Target: CatB-related O-acetyltransferase from Mesorhizobium.

Target sequence: MTKSMVAYSDLVVNGPTEIGNDVWIGRRAIIMPGITIGDGAVVGAGSIVTKDVAPYAIVAGNPAKLIRNRFTDDQIARLLAIRWWEWSDEKIIAEQPRFFGPVDAFIAASSAS

Starting minibinder sequence: MEEELVKALIAAALERDPPLEDPERAHRFAQRVAFLFREYGLEEVEVKGVRFRAEVEELENGRRRLILVIEGERRFGAYFMNIR

Co-folded model of the target and the binder:
């Protein structure tokens, strides 16, 4: 476990920093202190993150800048309301095929009762 | 053994999803593998020279976080997901 910090040394996360759910951080990214990485955000390898990263944003570079948003503002708002990472393991497994399909179909299915 | 099934699924995914400079595709690959680790309770596997390690970190609010670390020449990073 503490040996994992060496693999983490390629990912410098200075506290206090908050990393959200469903986040990917590529090799050798550096996250400055006091930064929040929003749910669903993607940080490219080698990026130096000096400002908060919005949910579902893709950032990269030194300093990291927005490459694109993964989804529209409405889609992001709905995904944040769904919070699928809080689902039971059984539900995640059952819904797994929808994760890899169109996002609107996932949102529609997941927002239904 | 279910571990050997999962390793085979990961191997197939590695062959079909070539290493990409696109971080969004890297994210989706990592997410797919993280689902397998959660489903089968895996902690570490190595497939075609790529090491996959699940770490569990305690958060301040008593919740836990799964960190899937991927270590290969062309796929390297960490995927973060809160768990119960």
């Amino acid at each position: 476990m503490t040996k994992s910090m060496v693999a983490y040394s390629d990912l410098v996360v200075n506290g206090p920093t908050e990393i959200g759910n469903d986040v990917w951080i590529g090799r050798r990214a550096i996250i400055m202190p006091g930064i929040t990485i929003g749910d669903g955000a993607v940080v490219g390898a080698g990026s130096i993150v000096t400002k908060d990263v919005a949910p579902y944003a893709i950032v990269a570079g030194n300093p990291a800048k927005l490459i694109r948003n993964r989804f529209t503002d409405d889609q992001i708002a709905r995904l944040l309301a769904i919070r699928w990472w809080e689902w039971s393991d059984e539900k995640i497994i059952a819904e797994q095929p929808r994760f890899f399909g169109p996002v609107d179909a996932f949102i529609a299915a997941s927002s239904a009762s | 053994m279910e571990e050997e099934l999962v390793k085979a699924l990961i191997a197939a995914a590695l062959e079909r999803d070539p290493p990409l400079e696109d971080p969004e595709r890297a994210h989706r690959f990592a997410q797919r593998v993280a689902f397998l680790f959660r489903e089968y309770g895996l902690e570490e596997v190595e497939v075609k020279g790529v090491r996959f390690r699940a770490e569990v970190e305690e958060l301040e609010n008593g919740r836990r976080r799964l960190i899937l670390v991927i270590e290969g020449e062309r796929r390297f990073g960490a995927y973060f997901m809160n768990i119960r």

Every structure and outcome here comes from a model's prediction, not from an experiment.

## Mutant 1

The binder mutations are arginine 32 to valine and isoleucine 70 to methionine, at sites resting on target Phe100 and Trp24, respectively. Our model estimates that the pair diminishes binding relative to the starting design, which remains the parent. Both replacements keep those partners, so the contacts leave the loss unexplained.

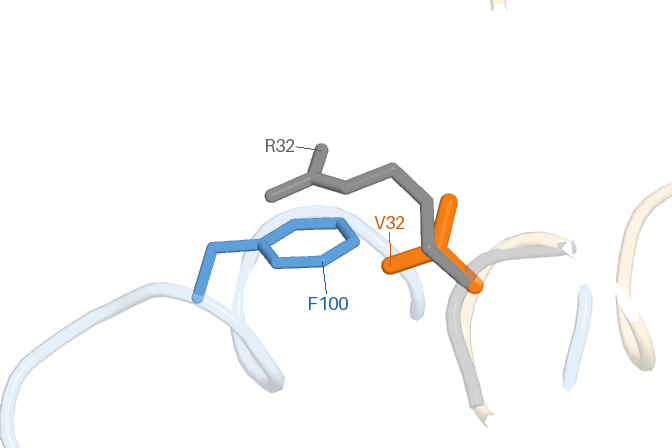
Arginine 32 (gray) to valine (orange), beside target Phe100 (blue). Each close-up shows one of several predicted models, with close polar atoms joined by dashes; the description keeps to bonds found in a majority of the models.

## Mutant 2

This mutant changes histidine 27 to arginine, phenylalanine 35 to arginine, glutamate 39 to lysine and tyrosine 79 to phenylalanine. Binder His27 and Tyr79 hydrogen-bond to target Asp22, while binder Phe35 fills the target's aromatic patch of Trp84, Phe99 and Phe100.

Judged against the parent, the set confers diminished predicted binding. Binder Arg27 forms a salt bridge with target Asp22, but positions 35 and 39 largely disengage and position 79 loses its hydrogen bond. Putting a charge at the oily patch may contribute.

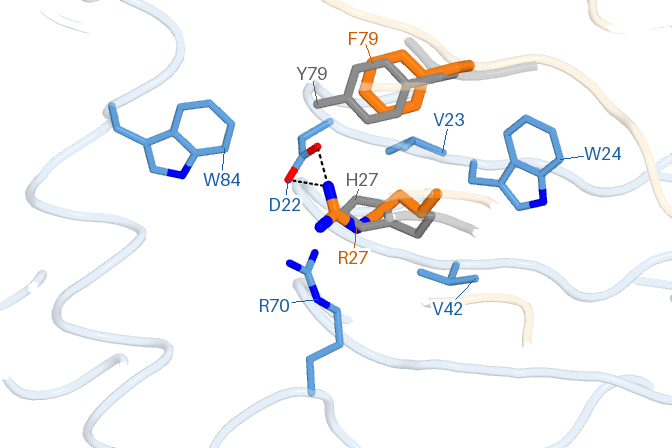
Histidine 27 to arginine and tyrosine 79 to phenylalanine, near target Asp22 and Trp24.

## Mutant 3

Consider proline 23 to phenylalanine, glutamine 31 to lysine, arginine 53 to glutamine and glutamate 71 to leucine. Binder Pro23 touches target Val42 and Gly44, and binder Gln31 hydrogen-bonds to target Asp22.

Relative to the parent, predicted affinity is neither raised nor lowered. The new Phe23 reaches target Ile58 and Ala60, and binder Lys31 meets the aromatic patch, but lost contacts with target Ser4 and Arg68 may offset this.

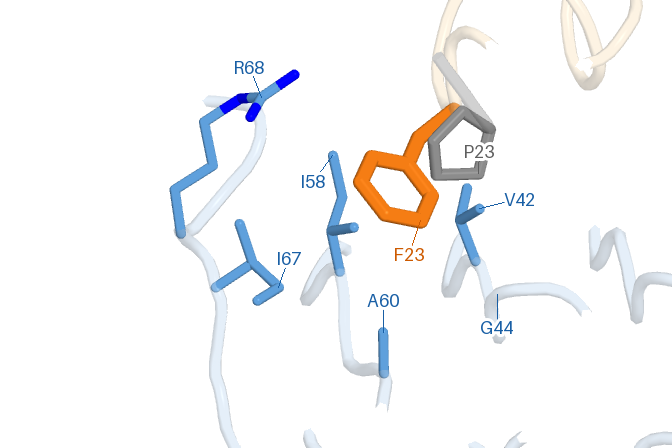
Proline 23 to phenylalanine, near target Val42, Gly44, Ile58 and Ala60.

## Mutant 4

The mutations are aspartate 17 to asparagine, alanine 26 to serine, glutamate 39 to arginine and phenylalanine 76 to proline. The last three sites touch target Trp24, Ile93 and Arg27, respectively.

The mutant is predicted to engage the target about as strongly as the parent does. Those contacts survive, including the backbone hydrogen bond at binder position 76, suggesting tolerant sites.

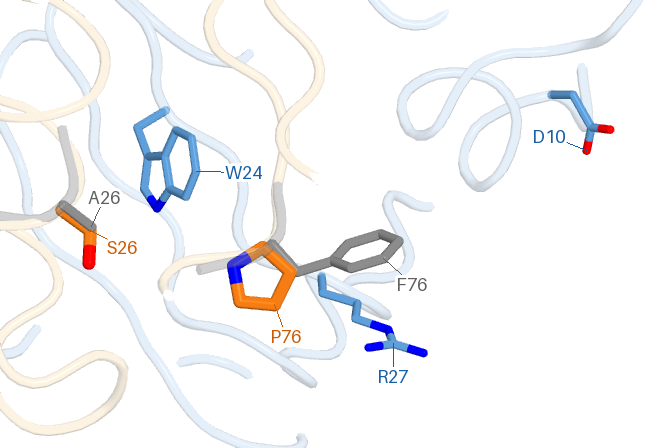
Phenylalanine 76 to proline and alanine 26 to serine, near target Arg27 and Trp24.

## Mutant 5

Phenylalanine 35 to tyrosine, at the aromatic patch, accompanies phenylalanine 76 to valine, against target Arg27. The mutant is modelled as a compromised binder. The tyrosine loses target Trp84 and Phe100, and the valine keeps only its backbone bond. A hydroxyl may fit poorly in this nonpolar patch.

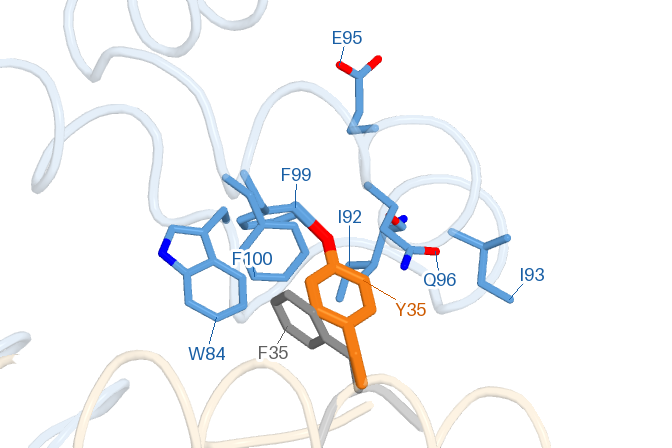
Phenylalanine 35 to tyrosine, near target Trp84, Phe99 and Phe100.

## Mutant 6

Proline 23 to phenylalanine comes with histidine 27 to tyrosine. Both old residues touch target Val42, and the histidine hydrogen-bonds to the backbone and side chain of target Asp22.

Our model estimates that the pair diminishes binding. The tyrosine misses the backbone bond, and binder Glu24 loses target Ile58 and Arg68. Since mutant 3 tolerates the same phenylalanine, losing histidine is the likelier cause.

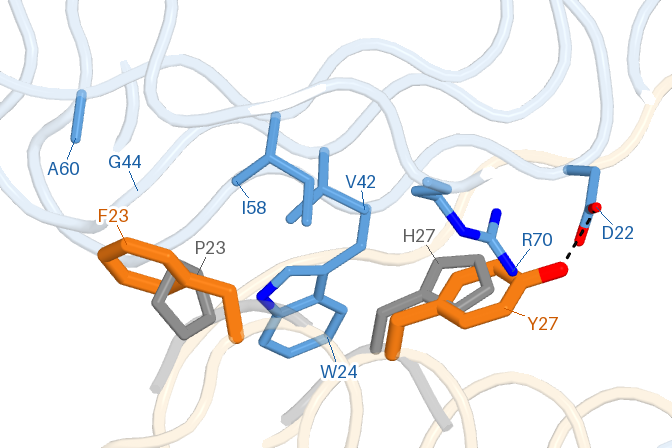
Histidine 27 to tyrosine and proline 23 to phenylalanine, near target Asp22, Val42 and Ile58.

## Mutant 7

Phenylalanine 35 to leucine and phenylalanine 76 to serine replace rings lying on the aromatic patch and target Arg27. Judged against the parent, the pair confers improved predicted binding and is carried forward.

The leucine keeps target Trp84, Gln96 and Phe99, while the serine preserves the contacts with target Arg27. No added contact explains the gain, and neither mutation can take sole credit.

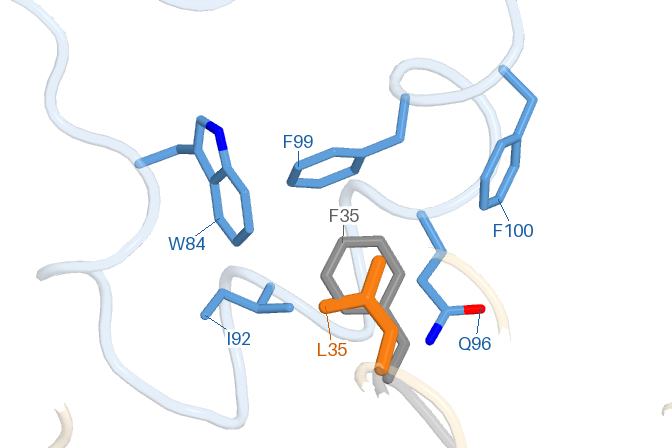
Phenylalanine 35 to leucine, near target Trp84, Gln96 and Phe99.

## Mutant 8

Consider leucine 36 to valine and glutamate 57 to leucine. The old leucine grazes target Gln96, and the glutamate hydrogen-bonds to target Tyr8. Predicted affinity is essentially unchanged from the parent. Both interactions disappear, so neither seems essential.

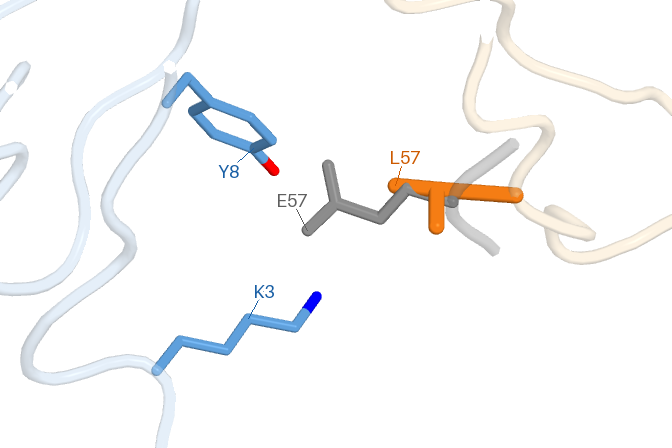
Glutamate 57 to leucine, near target Lys3 and Tyr8.

## Mutant 9

Glutamate 55 to glutamine joins tyrosine 79 to tryptophan. The glutamate brushes target Tyr8, and the tyrosine lies along target Asp22, Val23 and Trp24. The mutant is expected to engage the target about as strongly as the parent. The new tryptophan packs less widely but still hydrogen-bonds to target Asp22, and added packing by binder Met81 may compensate.

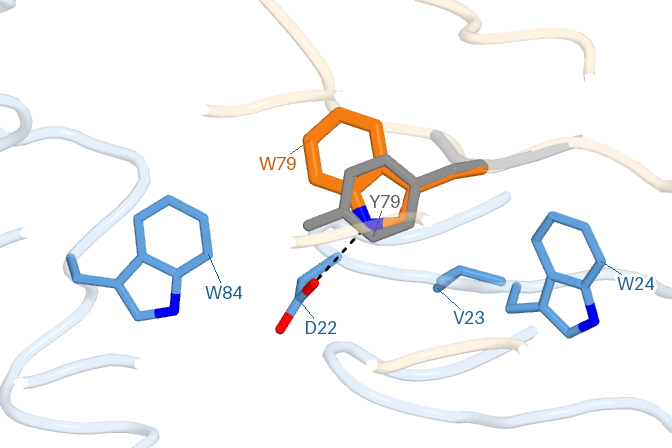
Tyrosine 79 to tryptophan, near target Asp22, Val23 and Trp24.

## Mutant 10

This mutant changes alanine 26 to arginine, and glutamine 31, leucine 35 and arginine 75 each to phenylalanine. Binder Ala26 and Arg75 border target Trp24, the glutamine bonds to target Asp22, and the leucine occupies the aromatic patch.

It is modelled as equivalent to the parent. The new Phe31 and Phe35 both cover the patch, but lost contacts with target Arg70 and Ile93 may cancel any benefit.

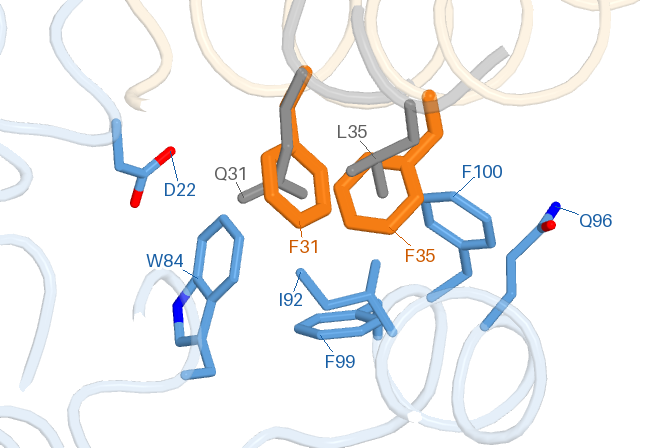
Leucine 35 and glutamine 31 to phenylalanine, near target Trp84, Phe99 and Phe100.

## Mutant 11

Alanine 26 to serine, leucine 35 to phenylalanine, glutamate 39 to arginine and serine 76 to proline alter sites touching the target's Trp24, aromatic patch, Ile93 and Arg27, respectively.

Our model estimates no real change in binding. The phenylalanine regains target Ile92 and Phe100, suggesting that broader packing need not bring an advantage.

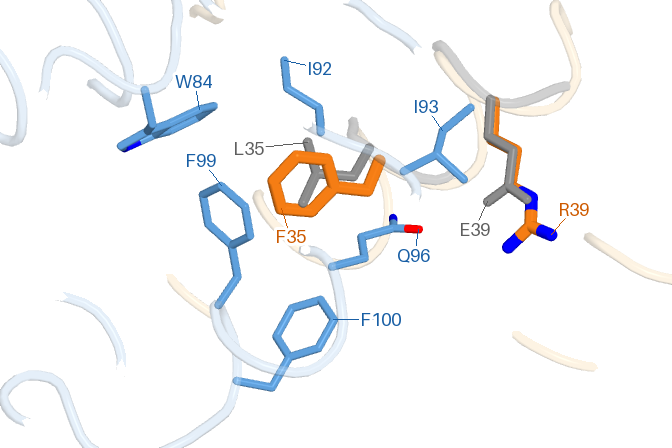
Leucine 35 to phenylalanine and glutamate 39 to arginine, near target Ile92, Ile93 and Phe100.

## Mutant 12

Glutamate 39 to lysine and tyrosine 79 to phenylalanine replace partners of target Ile93 and Asp22, respectively. Judged against the parent, they confer no appreciable change in predicted binding. Both still pack there, though the tyrosine's hydrogen bond is gone. That bond appears dispensable, which points to binder positions 27 or 35 for the loss in mutant 2.

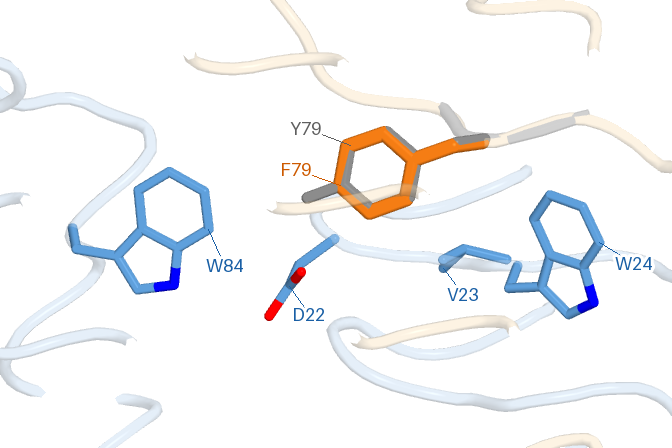
Tyrosine 79 to phenylalanine, near target Asp22 and Val23.

## Mutant 13

Consider proline 23 to histidine, arginine 28 to isoleucine, arginine 38 to aspartate and tyrosine 79 to leucine. Binder Arg38 forms a salt bridge with target Asp89, and the tyrosine spans target Asp22 to Trp24.

Relative to the parent, predicted affinity is sharply lowered. The bridge vanishes and the leucine touches only target Trp24. Charge repulsion and the missing ring are both plausible causes.

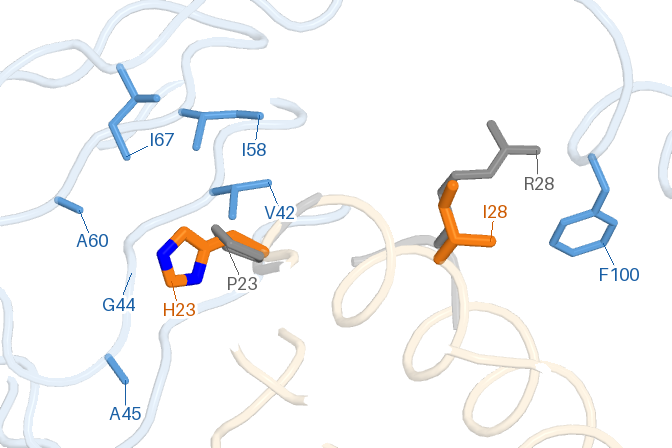
Proline 23 to histidine and arginine 28 to isoleucine, near target Gly44, Ile58 and Phe100.

## Mutant 14

The mutations are alanine 26 to tryptophan, leucine 36 to glutamine, glutamate 39 to tryptophan and phenylalanine 80 to valine. Binder Phe80 nestles among target Tyr8, Leu11, Ile19, Val23 and Ile25.

The mutant is predicted to engage the target less strongly than the parent. Valine keeps the backbone bonds but packs only against target Ile19, probably leaving this hydrophobic site underfilled.

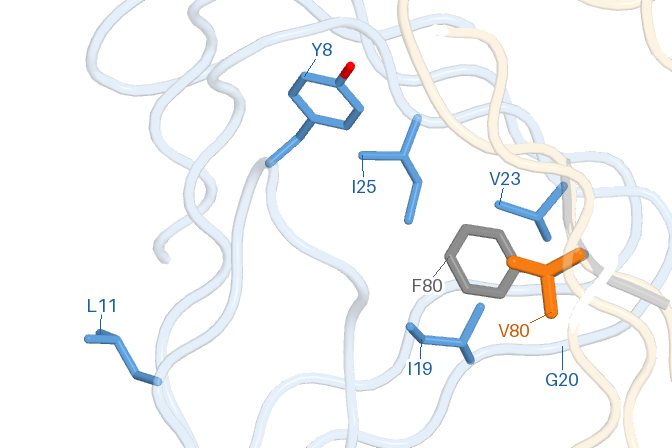
Phenylalanine 80 to valine, near target Tyr8, Ile19, Val23 and Ile25.

## Mutant 15

This mutant changes glutamine 31 to phenylalanine, leucine 36 to tryptophan, arginine 75 to isoleucine and serine 76 to alanine. In order, the old residues bond to target Asp22, skim target Gln96 and Trp24, and pair with target Arg27.

It is modelled as an improved binder and becomes the parent. Binder Phe31 settles on the aromatic patch and binder Ile75 on target Trp24. Burying more nonpolar surface may help, although similar contacts bring no gain in mutant 10, so the credit belongs to the set.

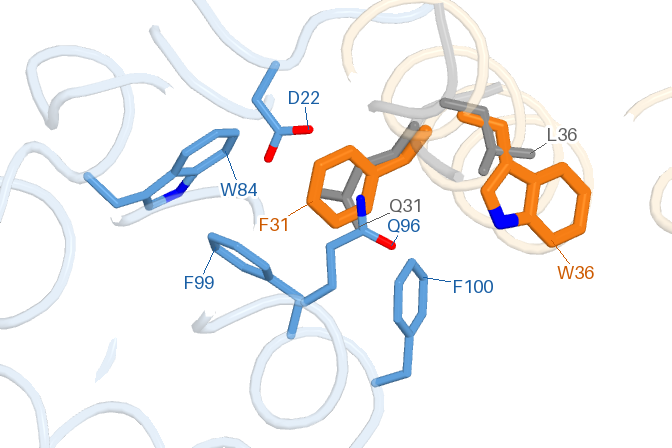
Glutamine 31 to phenylalanine and leucine 36 to tryptophan, near target Trp84, Gln96, Phe99 and Phe100.

## Mutant 16

The mutations are phenylalanine 31 to histidine, tryptophan 36 to tyrosine, glutamate 55 to arginine and alanine 76 to serine. The phenylalanine covers the aromatic patch, while the glutamate has no lasting partner.

Our model estimates that binding stays about level. The arginine reaches target Tyr8, and histidine keeps the patch contacts, perhaps because it too is a flat ring.

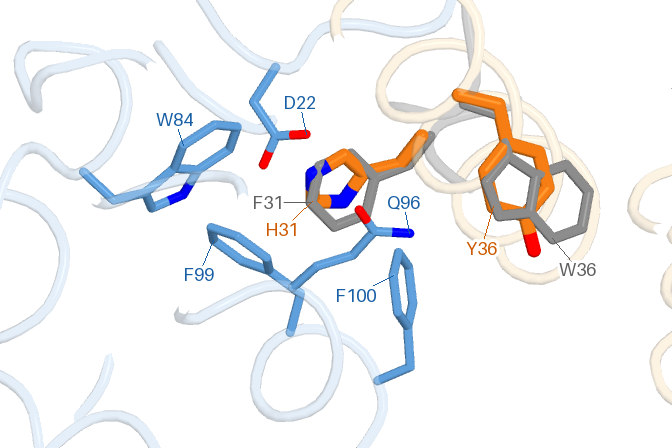
Phenylalanine 31 to histidine and tryptophan 36 to tyrosine, near target Trp84, Gln96 and Phe99.

## Mutant 17

This mutant combines alanine 26 to valine, leucine 35 to tyrosine, glutamate 71 to glutamine and tyrosine 79 to arginine. Binder Leu35 touches target Gln96 and Phe100, and binder Ala26 and Tyr79 share target Trp24.

Judged against the parent, the set confers greatly diminished predicted binding. The arginine forms a salt bridge with target Asp22 but loses target Val23, and binder Tyr35 leaves the patch. Its hydroxyl, as in mutant 5, and the missing ring at position 79 may both contribute.

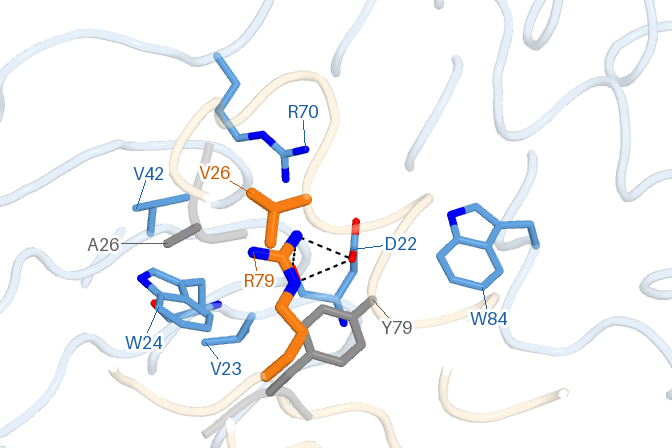
Tyrosine 79 to arginine and alanine 26 to valine, near target Asp22, Val23 and Trp24.

## Mutant 18

Consider glutamate 71 to tryptophan and glycine 77 to leucine. The glutamate has no stable contact, and the glycine lightly skirts target Trp24 through Arg27.

Predicted affinity falls far below the parent's. The tryptophan meets target Arg27 and the leucine target Trp24, but binder Pro23, Glu24 and His27 each lose packing. Added bulk may push their helix out of place.

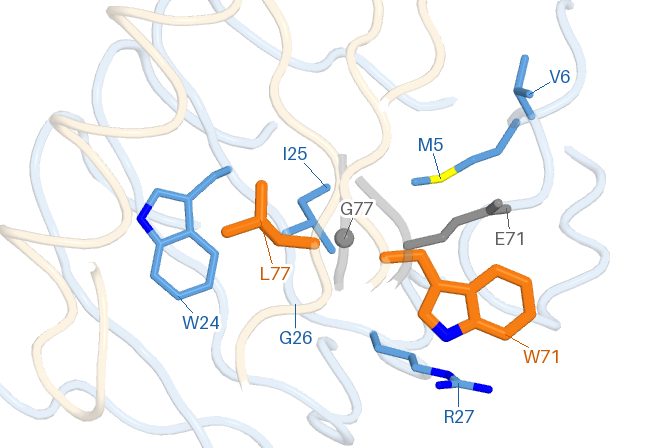
Glycine 77 to leucine and glutamate 71 to tryptophan, near target Trp24 through Arg27.

## What the target wants

The best predicted design is mutant 15: MEEELVKALIAAALERDPPLEDPERAHRFAFRVALWFREYGLEEVEVKGVRFRAEVEELENGRRRLILVIEGERIAGAYFMNIR

It differs from the start at binder Phe31, Leu35, Trp36, Ile75 and Ala76.

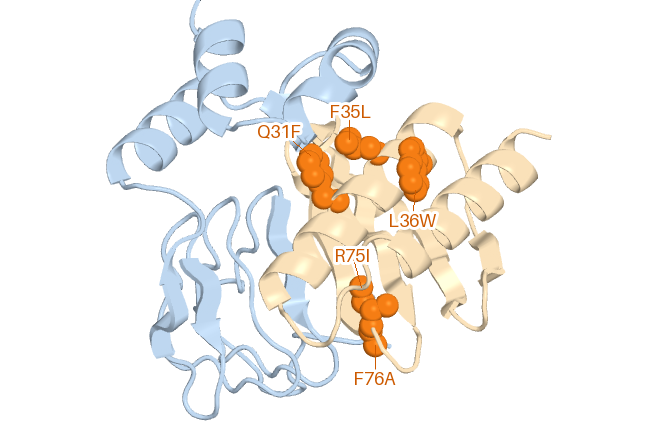
The final complex, with the target pale blue, the binder pale orange and changed side chains as orange spheres.

The predictions favor a binder strand, positions 76 to 82, whose backbone pairs with target residues between Asn21 and Arg27. On that strand they favor glycine at 77, an aromatic ring at 79 and a large hydrophobic side chain at 80, while position 76 accepts alanine, serine or proline.

On the binder's helix, they favor histidine at 27 for target Asp22 and arginine at 38 for target Asp89. A ring at 31 and leucine or phenylalanine at 35 suit the aromatic patch, and position 39 tolerates either charge.

They disfavor replacing binder His27, tyrosine or arginine at 35, aspartate at 38, bulk at 71 and 77 together, leucine or arginine at 79, and valine at 80. Because every mutant combines mutations, these single-position preferences remain inferences.